A nanobody against a bacterial BolA family protein

Our target is a bacterial protein of the BolA family of transcriptional regulators. The site we are looking at is largely helical, with a neighbouring loop and strand, and it mixes arginines, glutamines and hydrophobic side chains.

Here is the target: MTAQSQATKTAIERKIKTDLDAIHVEVEDDSWKHAGHAGAVAGGGHFTLVVVSPKFEGLNPLDRRRLVFSILQSEMQGEIHALTVRTLSPSEWTP

And here is the starting nanobody: QVQLVESGGGLVQPGGRLRLSCAASGFTSSGVPMQWYRQSPGTERELVAAIFGGGINTDYGDSVKGRFTISRDNAKTTVYLEMNSLKPEDTATYYCSAFLGGRDYWGRGTQVTVSS

Co-folded model of the target and the binder:
Amino acid sequence: MTAQSQATKTAIERKIKTDLDAIHVEVEDDSWKHAGHAGAVAGGGHFTLVVVSPKFEGLNPLDRRRLVFSILQSEMQGEIHALTVRTLSPSEWTP
Amino acid sequence: QVQLVESGGGLVQPGGRLRLSCAASGFTSSGVPMQWYRQSPGTERELVAAIFGGGINTDYGDSVKGRFTISRDNAKTTVYLEMNSLKPEDTATYYCSAFLGGRDYWGRGTQVTVSS
């Protein structure tokens, strides 16, 4: 894991915890799963995010995803090439 | 001052194609979740397509999967909907929306009519 990847993960964690009052956040850099013979892949990484937040209660999957992507708007312009998101309310989550 | 202006609607025959555009202004639109919805008289608005981030993450309504494609040009602050293989059932007013600051902002809509 590179220093840039760690910085990106930390930024995602901080923003998501703060803006969604998340009770659980997991971030993984999955860029290696997409590595191939692709010298044309421009910067940014592929990340998987799991978020448990009380703000997701009563929201459908589209609305939950919109919240996450709106919070990470600036990171999606550079550091995050692609983001896979799993969103759970506290009632849906079994630790 | 958020403004969304749709264009490209019109009358088309079944099996035809249209490309809708949504010009966004009054905010930094790159990375903002953007959507296309449609509504026929007497019905609720239904999701047609949504695009997230830089444009890789997308969602589609079941009735348009494989026929419609949403995309964005962040340099021009524009979101597009390519509509292929149009059917009479696609007749509706099409609305662009932006999800910004926890709120939905809407354009005025553009009419698409598919007439057999």
């Amino acid at each position: 894991m590179t220093a840039q990847s760690q910085a990106t993960k930390t930024a995602i964690e901080r923003k998501i915890k703060t803006d969604l009052d998340a009770i659980h956040v997991e971030v993984e850099d999955d860029s290696w799963k997409h590595a191939g013979h692709a010298g044309a892949v421009a910067g940014g990484g592929h990340f998987t995010l799991v978020v448990v937040s009380p703000k997701f209660e009563g929201l459908n999957p589209l609305d939950r995803r919109r919240l996450v992507f709106s919070i990470l708007q600036s990171e999606m312009q550079g550091e995050i090439h692609a983001l896979t998101v799993r969103t759970l309310s506290p009632s849906e989550w079994t630790p | 001052q958020v403004q969304l202006v749709e264009s490209g609607g019109g009358l088309v025959q079944p099996g035809g194609r249209l490309r809708l555009s949504c010009a966004a202004s009054g905010f930094t639109s790159s990375g903002v979740p953007m959507q296309w919805y449609r509504q026929s008289p007497g019905t609720e608005r239904e999701l047609v397509a949504a695009i997230f981030g830089g444009g890789i993450n997308t969602d589609y309504g079941d009735s348009v999967k494989g026929r419609f494609t949403i995309s964005r040009d962040n340099a021009k602050t524009t979101v597009y909907l390519e509509m292929n293989s149009l059917k009479p059932e696609d007749t509706a007013t099409y609305y662009c929306s932006a999800f910004l600051g926890g709120r939905d902002y809407w354009g005025r809509g553009t009419q698409v009519t598919v007439s057999s």

The helical part of the site lies between target Leu62 and Gln77, with His81 in the loop and Ala82 and Leu83 in the strand. Numbering runs sequentially along each chain, not by an antibody scheme. Every structure and every change in binding comes from computational prediction, with nothing measured in the lab. Each round makes substitutions in the template, meaning the best binder so far.

1. We begin with aspartate in place of Thr28 in CDR1 and leucine in place of Phe52 in CDR2. The threonine's backbone hydrogen-bonds to target Gln73, while the phenylalanine lies against target Leu62, Arg65, Arg66 and Phe69. The predicted outcome for engagement of the target is a large loss, so the starting design remains the template. No reliable bound arrangement emerges. Removing a well-surrounded ring is a plausible cause, but the new charge could also contribute.

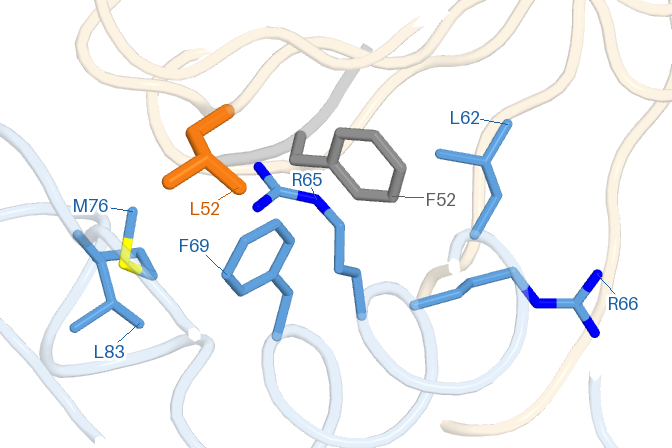
Leucine in place of binder Phe52 near target Leu62, Arg65, Arg66 and Phe69, with the old side chain gray, the new one orange and target residues blue. Only one of the repeated predictions is pictured each time, with dashes for its possible hydrogen bonds; a bond that most other predictions lack is treated as absent in the text.

2. Next come tyrosine in place of Phe52 and glutamate in place of Asp59, both in CDR2. The phenylalanine has the contacts we just saw, and the aspartate forms a salt bridge with target Arg65. Here is the call: predicted binding is up, and this becomes the template. Tyr52 keeps target Arg66 and Phe69 but gives up Leu62 and Arg65, and binder Pro33 loses touch with Arg66. Glu59 retains the salt bridge and also rests against Arg65. Its extra reach may help, although we cannot divide the credit.

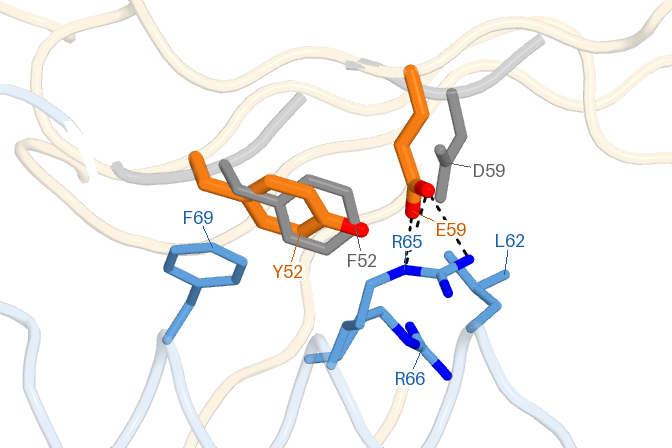
Tyrosine and glutamate in place of binder Phe52 and Asp59, with target Leu62, Arg65, Arg66 and Phe69.

3. Now take serine in place of Gln35, a CDR1 residue that leans on target Arg66. Think of this substitution as a downgrade to predicted binding; we keep the glutamine. Serine hardly reaches the arginine. Both side chains are polar and uncharged, so the likely problem is lost length.

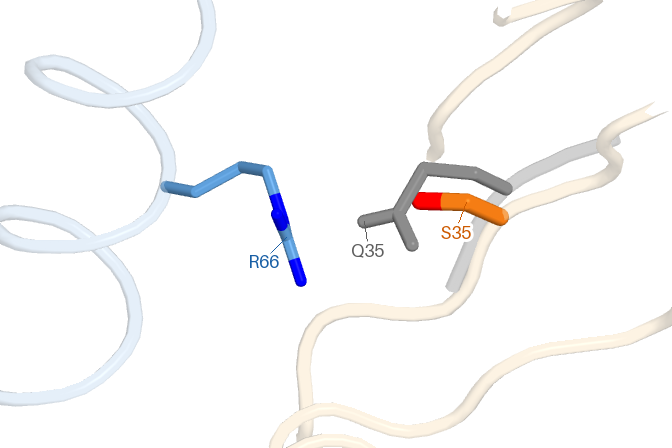
Serine in place of binder Gln35, beside target Arg66.

4. This round puts alanine in place of Ser30 in CDR1 and histidine in place of Asn57 in CDR2. The serine hydrogen-bonds to target Gln77 and, through its backbone, to Gln73. The asparagine touches target Phe69 and hydrogen-bonds to the backbone of Leu83. Once these substitutions are made, the modelled interaction is undermined, and neither is kept. Ala30 retains only the backbone bond. His57 preserves the asparagine's contacts and adds target Met76 and Ala82, while binder Pro33 regains target Arg66. Perhaps the missing hydroxyl outweighs these gains, or the ring fits awkwardly.

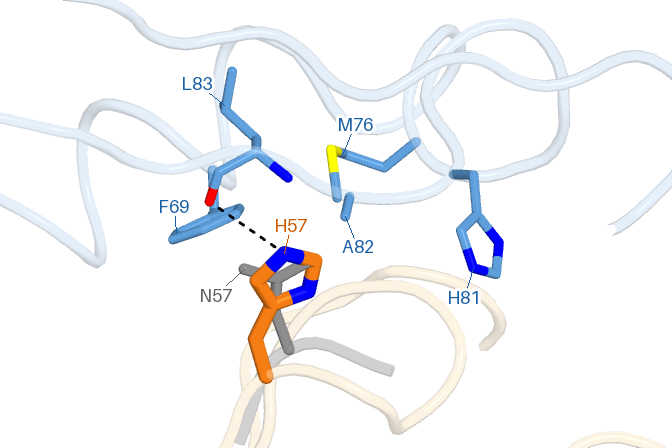
Histidine in place of binder Asn57, with target Phe69, Met76, Ala82 and Leu83.

5. Consider glutamate in place of Gln35, the CDR1 neighbour of target Arg66. In this variant, the binder's predicted hold is far weaker, and the template stands. You might expect a salt bridge, but there is no trustworthy complex to inspect. Binder Asp104 already pairs with that arginine, so another acid may bring repulsion or a costly buried charge.

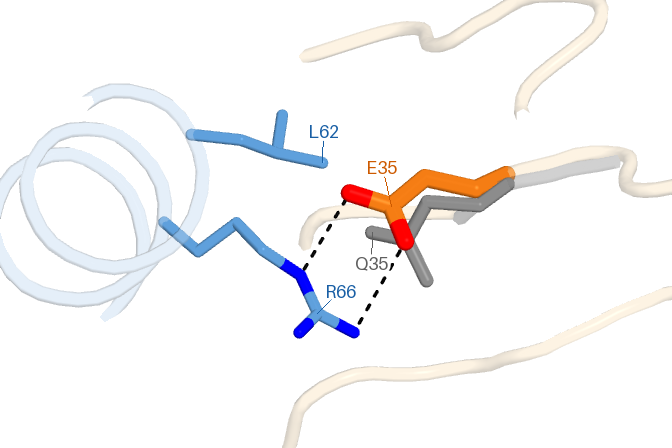
Glutamate in place of binder Gln35, with target Leu62 and Arg66.

6. Here we have leucine in place of Tyr52, whose ring meets target Arg66 and Phe69. The computed outcome for target engagement is a large loss, and tyrosine stays. The nanobody can no longer be placed with confidence. Because this substitution comes alone, we can infer that hydrophobicity is not enough here. A flat aromatic ring probably fits against arginine and phenylalanine as a branched chain cannot.

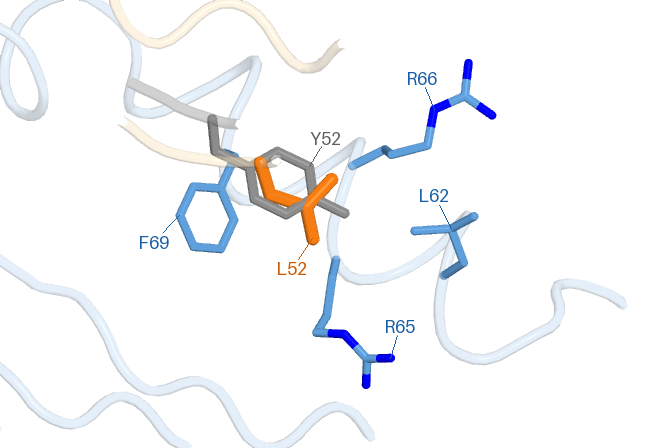
Leucine in place of binder Tyr52, with target Leu62, Arg65, Arg66 and Phe69.

7. Staying in CDR2, we have aspartate in place of Tyr52 and phenylalanine in place of Gly54. The tyrosine sits against target Arg66 and Phe69, and the glycine just grazes target Met76. Here is the call: predicted binding is sharply down, and the pair is dropped. No convincing complex forms in the model. Given round 6, losing the tyrosine could be sufficient, though bulk at position 54 may add trouble.

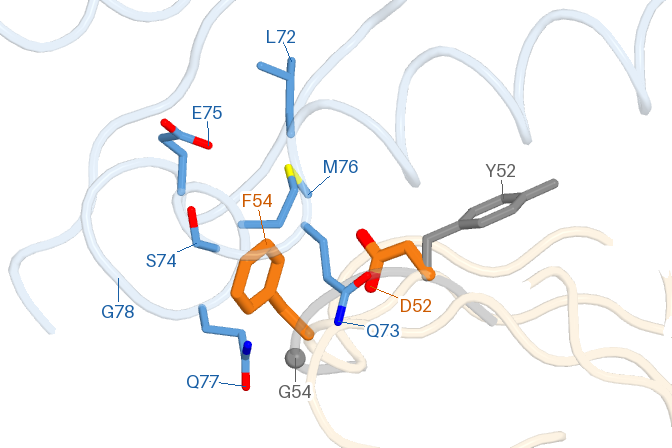
Aspartate and phenylalanine in place of binder Tyr52 and Gly54, overlaid on the template's pose near target Gln73, Met76 and Gln77.

8. Over in CDR3, we put tyrosine in place of Phe99 and tryptophan in place of Asp104. The phenylalanine nestles against target Arg66, Leu67 and Ser70, and the aspartate makes a salt bridge with that arginine. Think of this pair as a major downgrade to expected binding; the template is unchanged. The bound position becomes uncertain. Tryptophan cannot supply the charge pairing, and tyrosine might bury its hydroxyl, so either could be responsible.

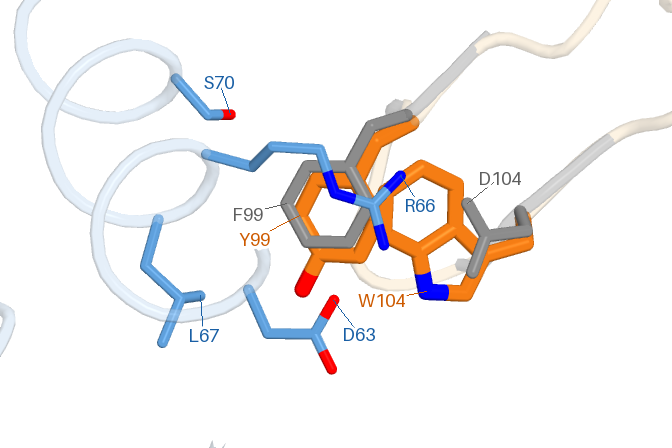
Tyrosine and tryptophan in place of binder Phe99 and Asp104, overlaid on the template's pose with target Asp63, Arg66, Leu67 and Ser70.

9. Now take methionine in place of Val32, a CDR1 residue that only brushes target Gln73 in the template. Once this substitution is made, the predicted interaction is strengthened, and we carry it forward. The Met32 backbone and binder Ser29 now hydrogen-bond to Gln73, while the backbone of binder Ser30 lets go. Binder Pro33 recovers target Arg66, and binder Asn57 reaches target Met76. Since methionine's own bond uses its backbone, the benefit probably comes from resettling the loop.

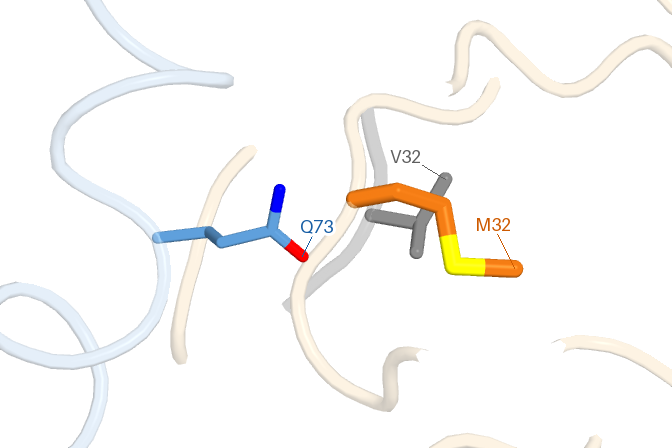
Methionine in place of binder Val32, beside target Gln73.

10. Next door comes aspartate in place of Pro33, which rests on target Arg66, Phe69 and Ser70. In this variant, the binder's modelled hold is much weaker, so proline remains. We get no dependable placement. Proline likely provides both a rigid backbone and a compact nonpolar surface, and aspartate offers neither, even with an arginine nearby to attract it.

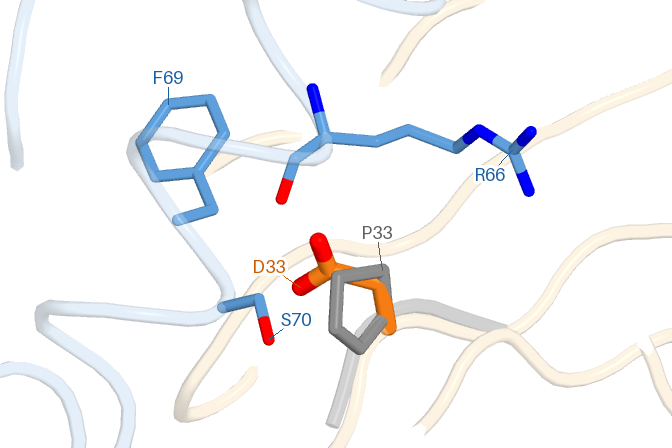
Aspartate in place of binder Pro33, overlaid on the template's pose with target Arg66, Phe69 and Ser70.

11. This round puts tyrosine in place of Gly31 in CDR1 and phenylalanine in place of Leu100 in CDR3. Both old residues skim target Gln73, and the glycine also skims Gln77. The predicted outcome for engagement is an improvement, and both join the template. Tyr31 spreads across target Gln73, Met76 and Gln77, whereas Phe100 stays marginal. Binder Ile56 gains target Ala82, but binder Ser30 loses its bond to Gln77, and binder Gly54 and Asn57 loosen from Met76. The tyrosine's broad contact is the likelier explanation, though it is not tested alone.

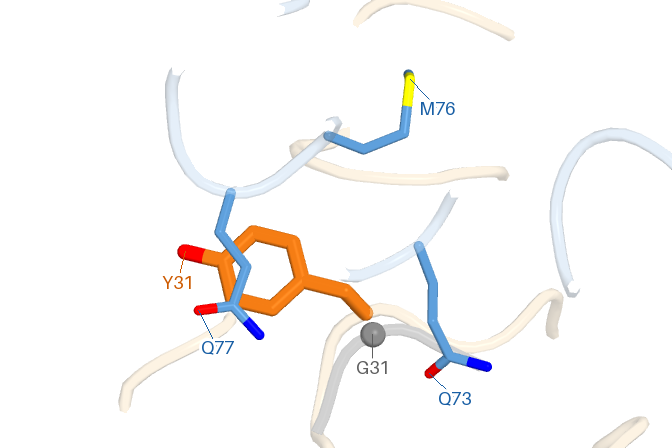
Tyrosine in place of binder Gly31, with target Gln73, Met76 and Gln77.

12. Consider lysine in place of Gly54 and tryptophan in place of Phe99. The glycine scarcely meets target Met76, while the phenylalanine covers target Arg66, Leu67 and Ser70. Here is the call: computed binding is far down, and we keep neither. Lys54 contacts target Gln77 and hydrogen-bonds to the backbones of Gly43 and Gly78, but Trp99 retains only Arg66. Binder Tyr31 loses target Gln73 and Met76, and binder Pro33 loses target Phe69. The new polar contacts apparently cannot repay the disrupted fit along the helical face.

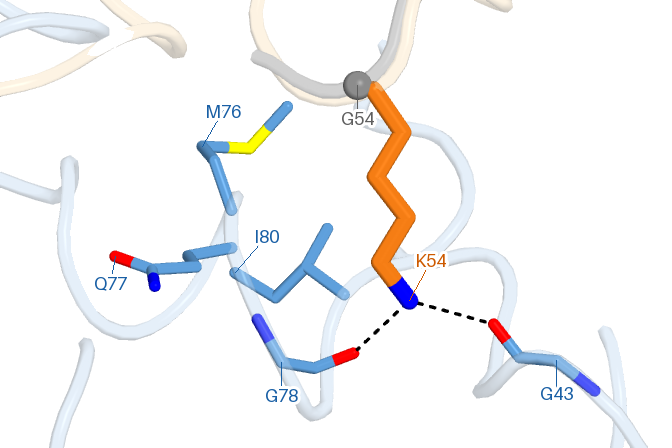
Lysine in place of binder Gly54, with target Gly43, Met76, Gln77 and Gly78.

13. Here we have glutamate in place of Asp104, the CDR3 salt-bridge partner of target Arg66. Think of it as a large downgrade to predicted binding; aspartate stays. The salt bridge survives, and new contacts appear, including a hydrogen bond from binder Tyr37 to Arg66, although binder Tyr31 loses target Gln73. These contacts do not explain so large a drop. Possibly the longer acid shifts how the nanobody sits.

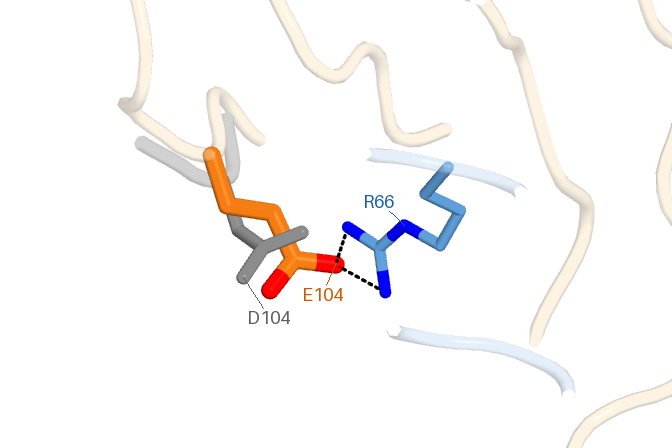
Glutamate in place of binder Asp104, beside target Arg66.

14. Next come threonine in place of Ser29 in CDR1 and leucine in place of Gly54 in CDR2. The serine hydrogen-bonds to target Gln73, and the glycine lies at the fringe of target Met76. Once these are made, the modelled interaction is severely undermined, and the template stands. Leu54 reaches target Gln77, but Thr29 and binder Met32 no longer bond to Gln73, and binder Tyr31 slips off Gln73 and Met76. This echoes round 12, suggesting that bulk at position 54 displaces CDR1, though threonine may share the blame.

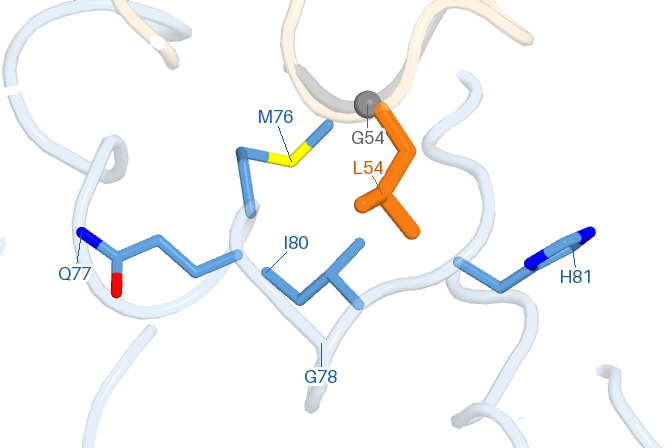
Leucine in place of binder Gly54, with target Met76, Gln77 and Gly78.

15. Now take leucine in place of Tyr31 and alanine in place of Gly53. The tyrosine covers target Gln73, Met76 and Gln77, while the CDR2 glycine has only glancing contact with Met76. In this variant, the binder's expected hold is far weaker, and both substitutions are discarded. The model finds no credible docking. Leucine may be a poor stand-in for the ring, or CDR2 may need glycine's flexibility.

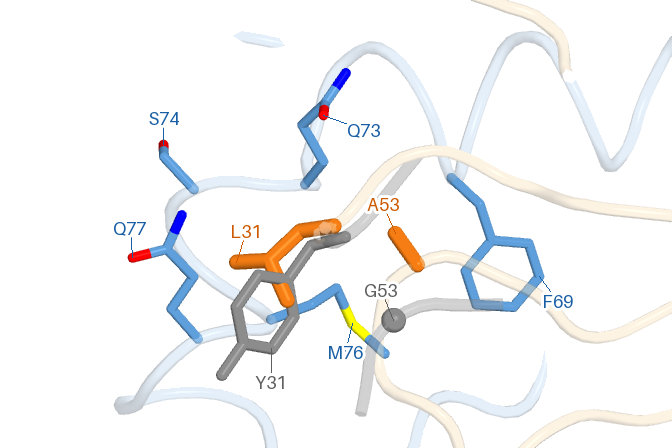
Leucine and alanine in place of binder Tyr31 and Gly53, overlaid on the template's pose with target Phe69, Gln73, Met76 and Gln77.

16. This round puts glycine in place of Tyr31 and leucine in place of Tyr52. The first ring contacts target Gln73, Met76 and Gln77, and the second target Arg66 and Phe69. The predicted outcome for engagement is a large loss, so both tyrosines stay. The binding arrangement is left unresolved. Leucine at position 52 is already damaging alone, so we learn little about position 31.

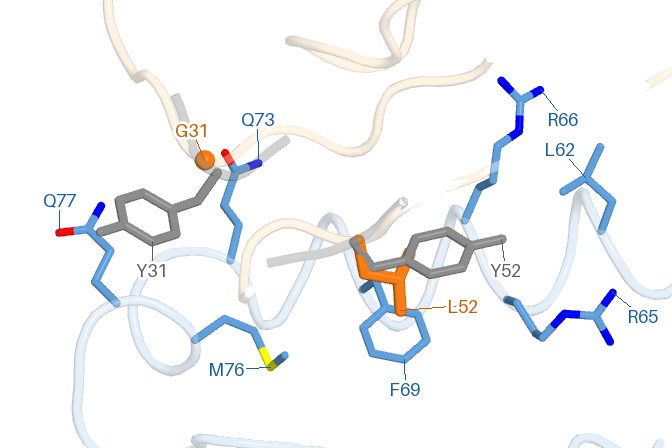
Glycine and leucine in place of binder Tyr31 and Tyr52, overlaid on the template's pose with target Arg66, Phe69, Gln73, Met76 and Gln77.

17. In CDR1, we have leucine in place of Pro33 and tyrosine in place of Gln35. Both old residues touch target Arg66, and the proline also meets Phe69 and Ser70. Here is the call: predicted binding is steeply down, and we retain the template. No well-defined complex results. Larger side chains may crowd the arginine, or the loop may miss its proline.

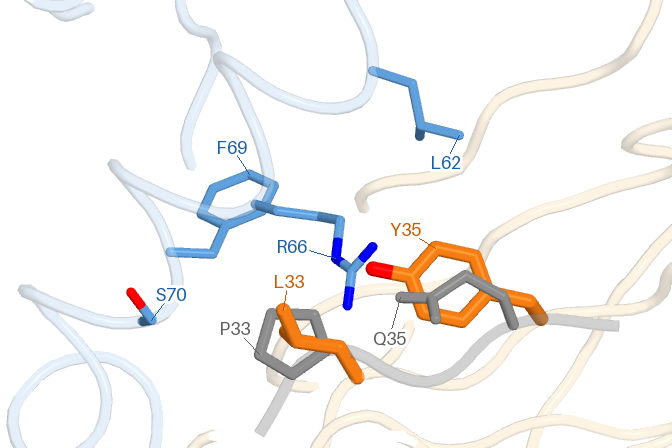
Leucine and tyrosine in place of binder Pro33 and Gln35, with target Leu62, Arg66, Phe69 and Ser70.

The best design overall is the template from round 11, carrying Tyr31, Met32, Tyr52, Glu59 and Phe100. Its interface is confidently modelled, and its predicted binding is far better than that of the starting nanobody.

Here is its sequence: QVQLVESGGGLVQPGGRLRLSCAASGFTSSYMPMQWYRQSPGTERELVAAIYGGGINTEYGDSVKGRFTISRDNAKTTVYLEMNSLKPEDTATYYCSAFFGGRDYWGRGTQVTVSS

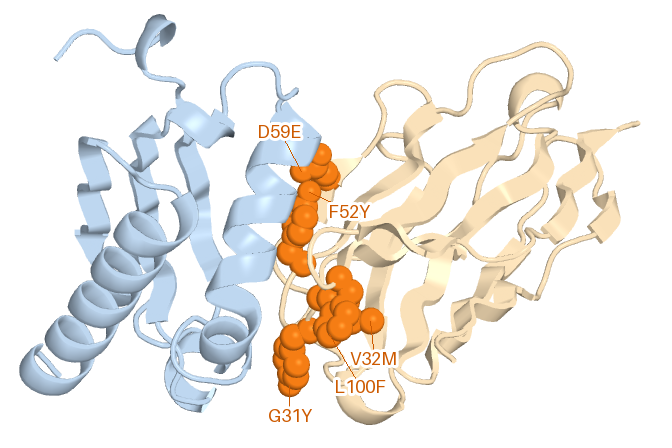
The whole final complex, with the target pale blue, the binder pale orange and side chains that differ from the start as orange spheres.

So what does this target want? The predictions favor a close fit around target Arg66 and Phe69. The binder supplies it with an aromatic ring at 52, proline at 33, a long neutral glutamine at 35 and phenylalanine at 99, although that last position is only changed in pairs. They also favor precisely placed acids: binder Asp104 for target Arg66, and binder Glu59 for target Arg65.

Toward target Gln73, Met76 and Gln77, the favored CDR1 offers a broad ring at 31 and hydrogen bonds from Ser29 and the Met32 backbone. At the edges, binder Leu47 meets target Leu62, binder Ile56 meets target His81 and Ala82, and binder Asn57 bonds to the backbone of target Leu83.

On the binder, the predictions argue against leucine at 52, acids at 33 or 35, shortening Gln35 and lengthening Asp104. Less certainly, they disfavor replacing the glycines at 53 and 54. They also caution us that a nearby arginine need not welcome another acid, and that new contacts can accompany a poorer design.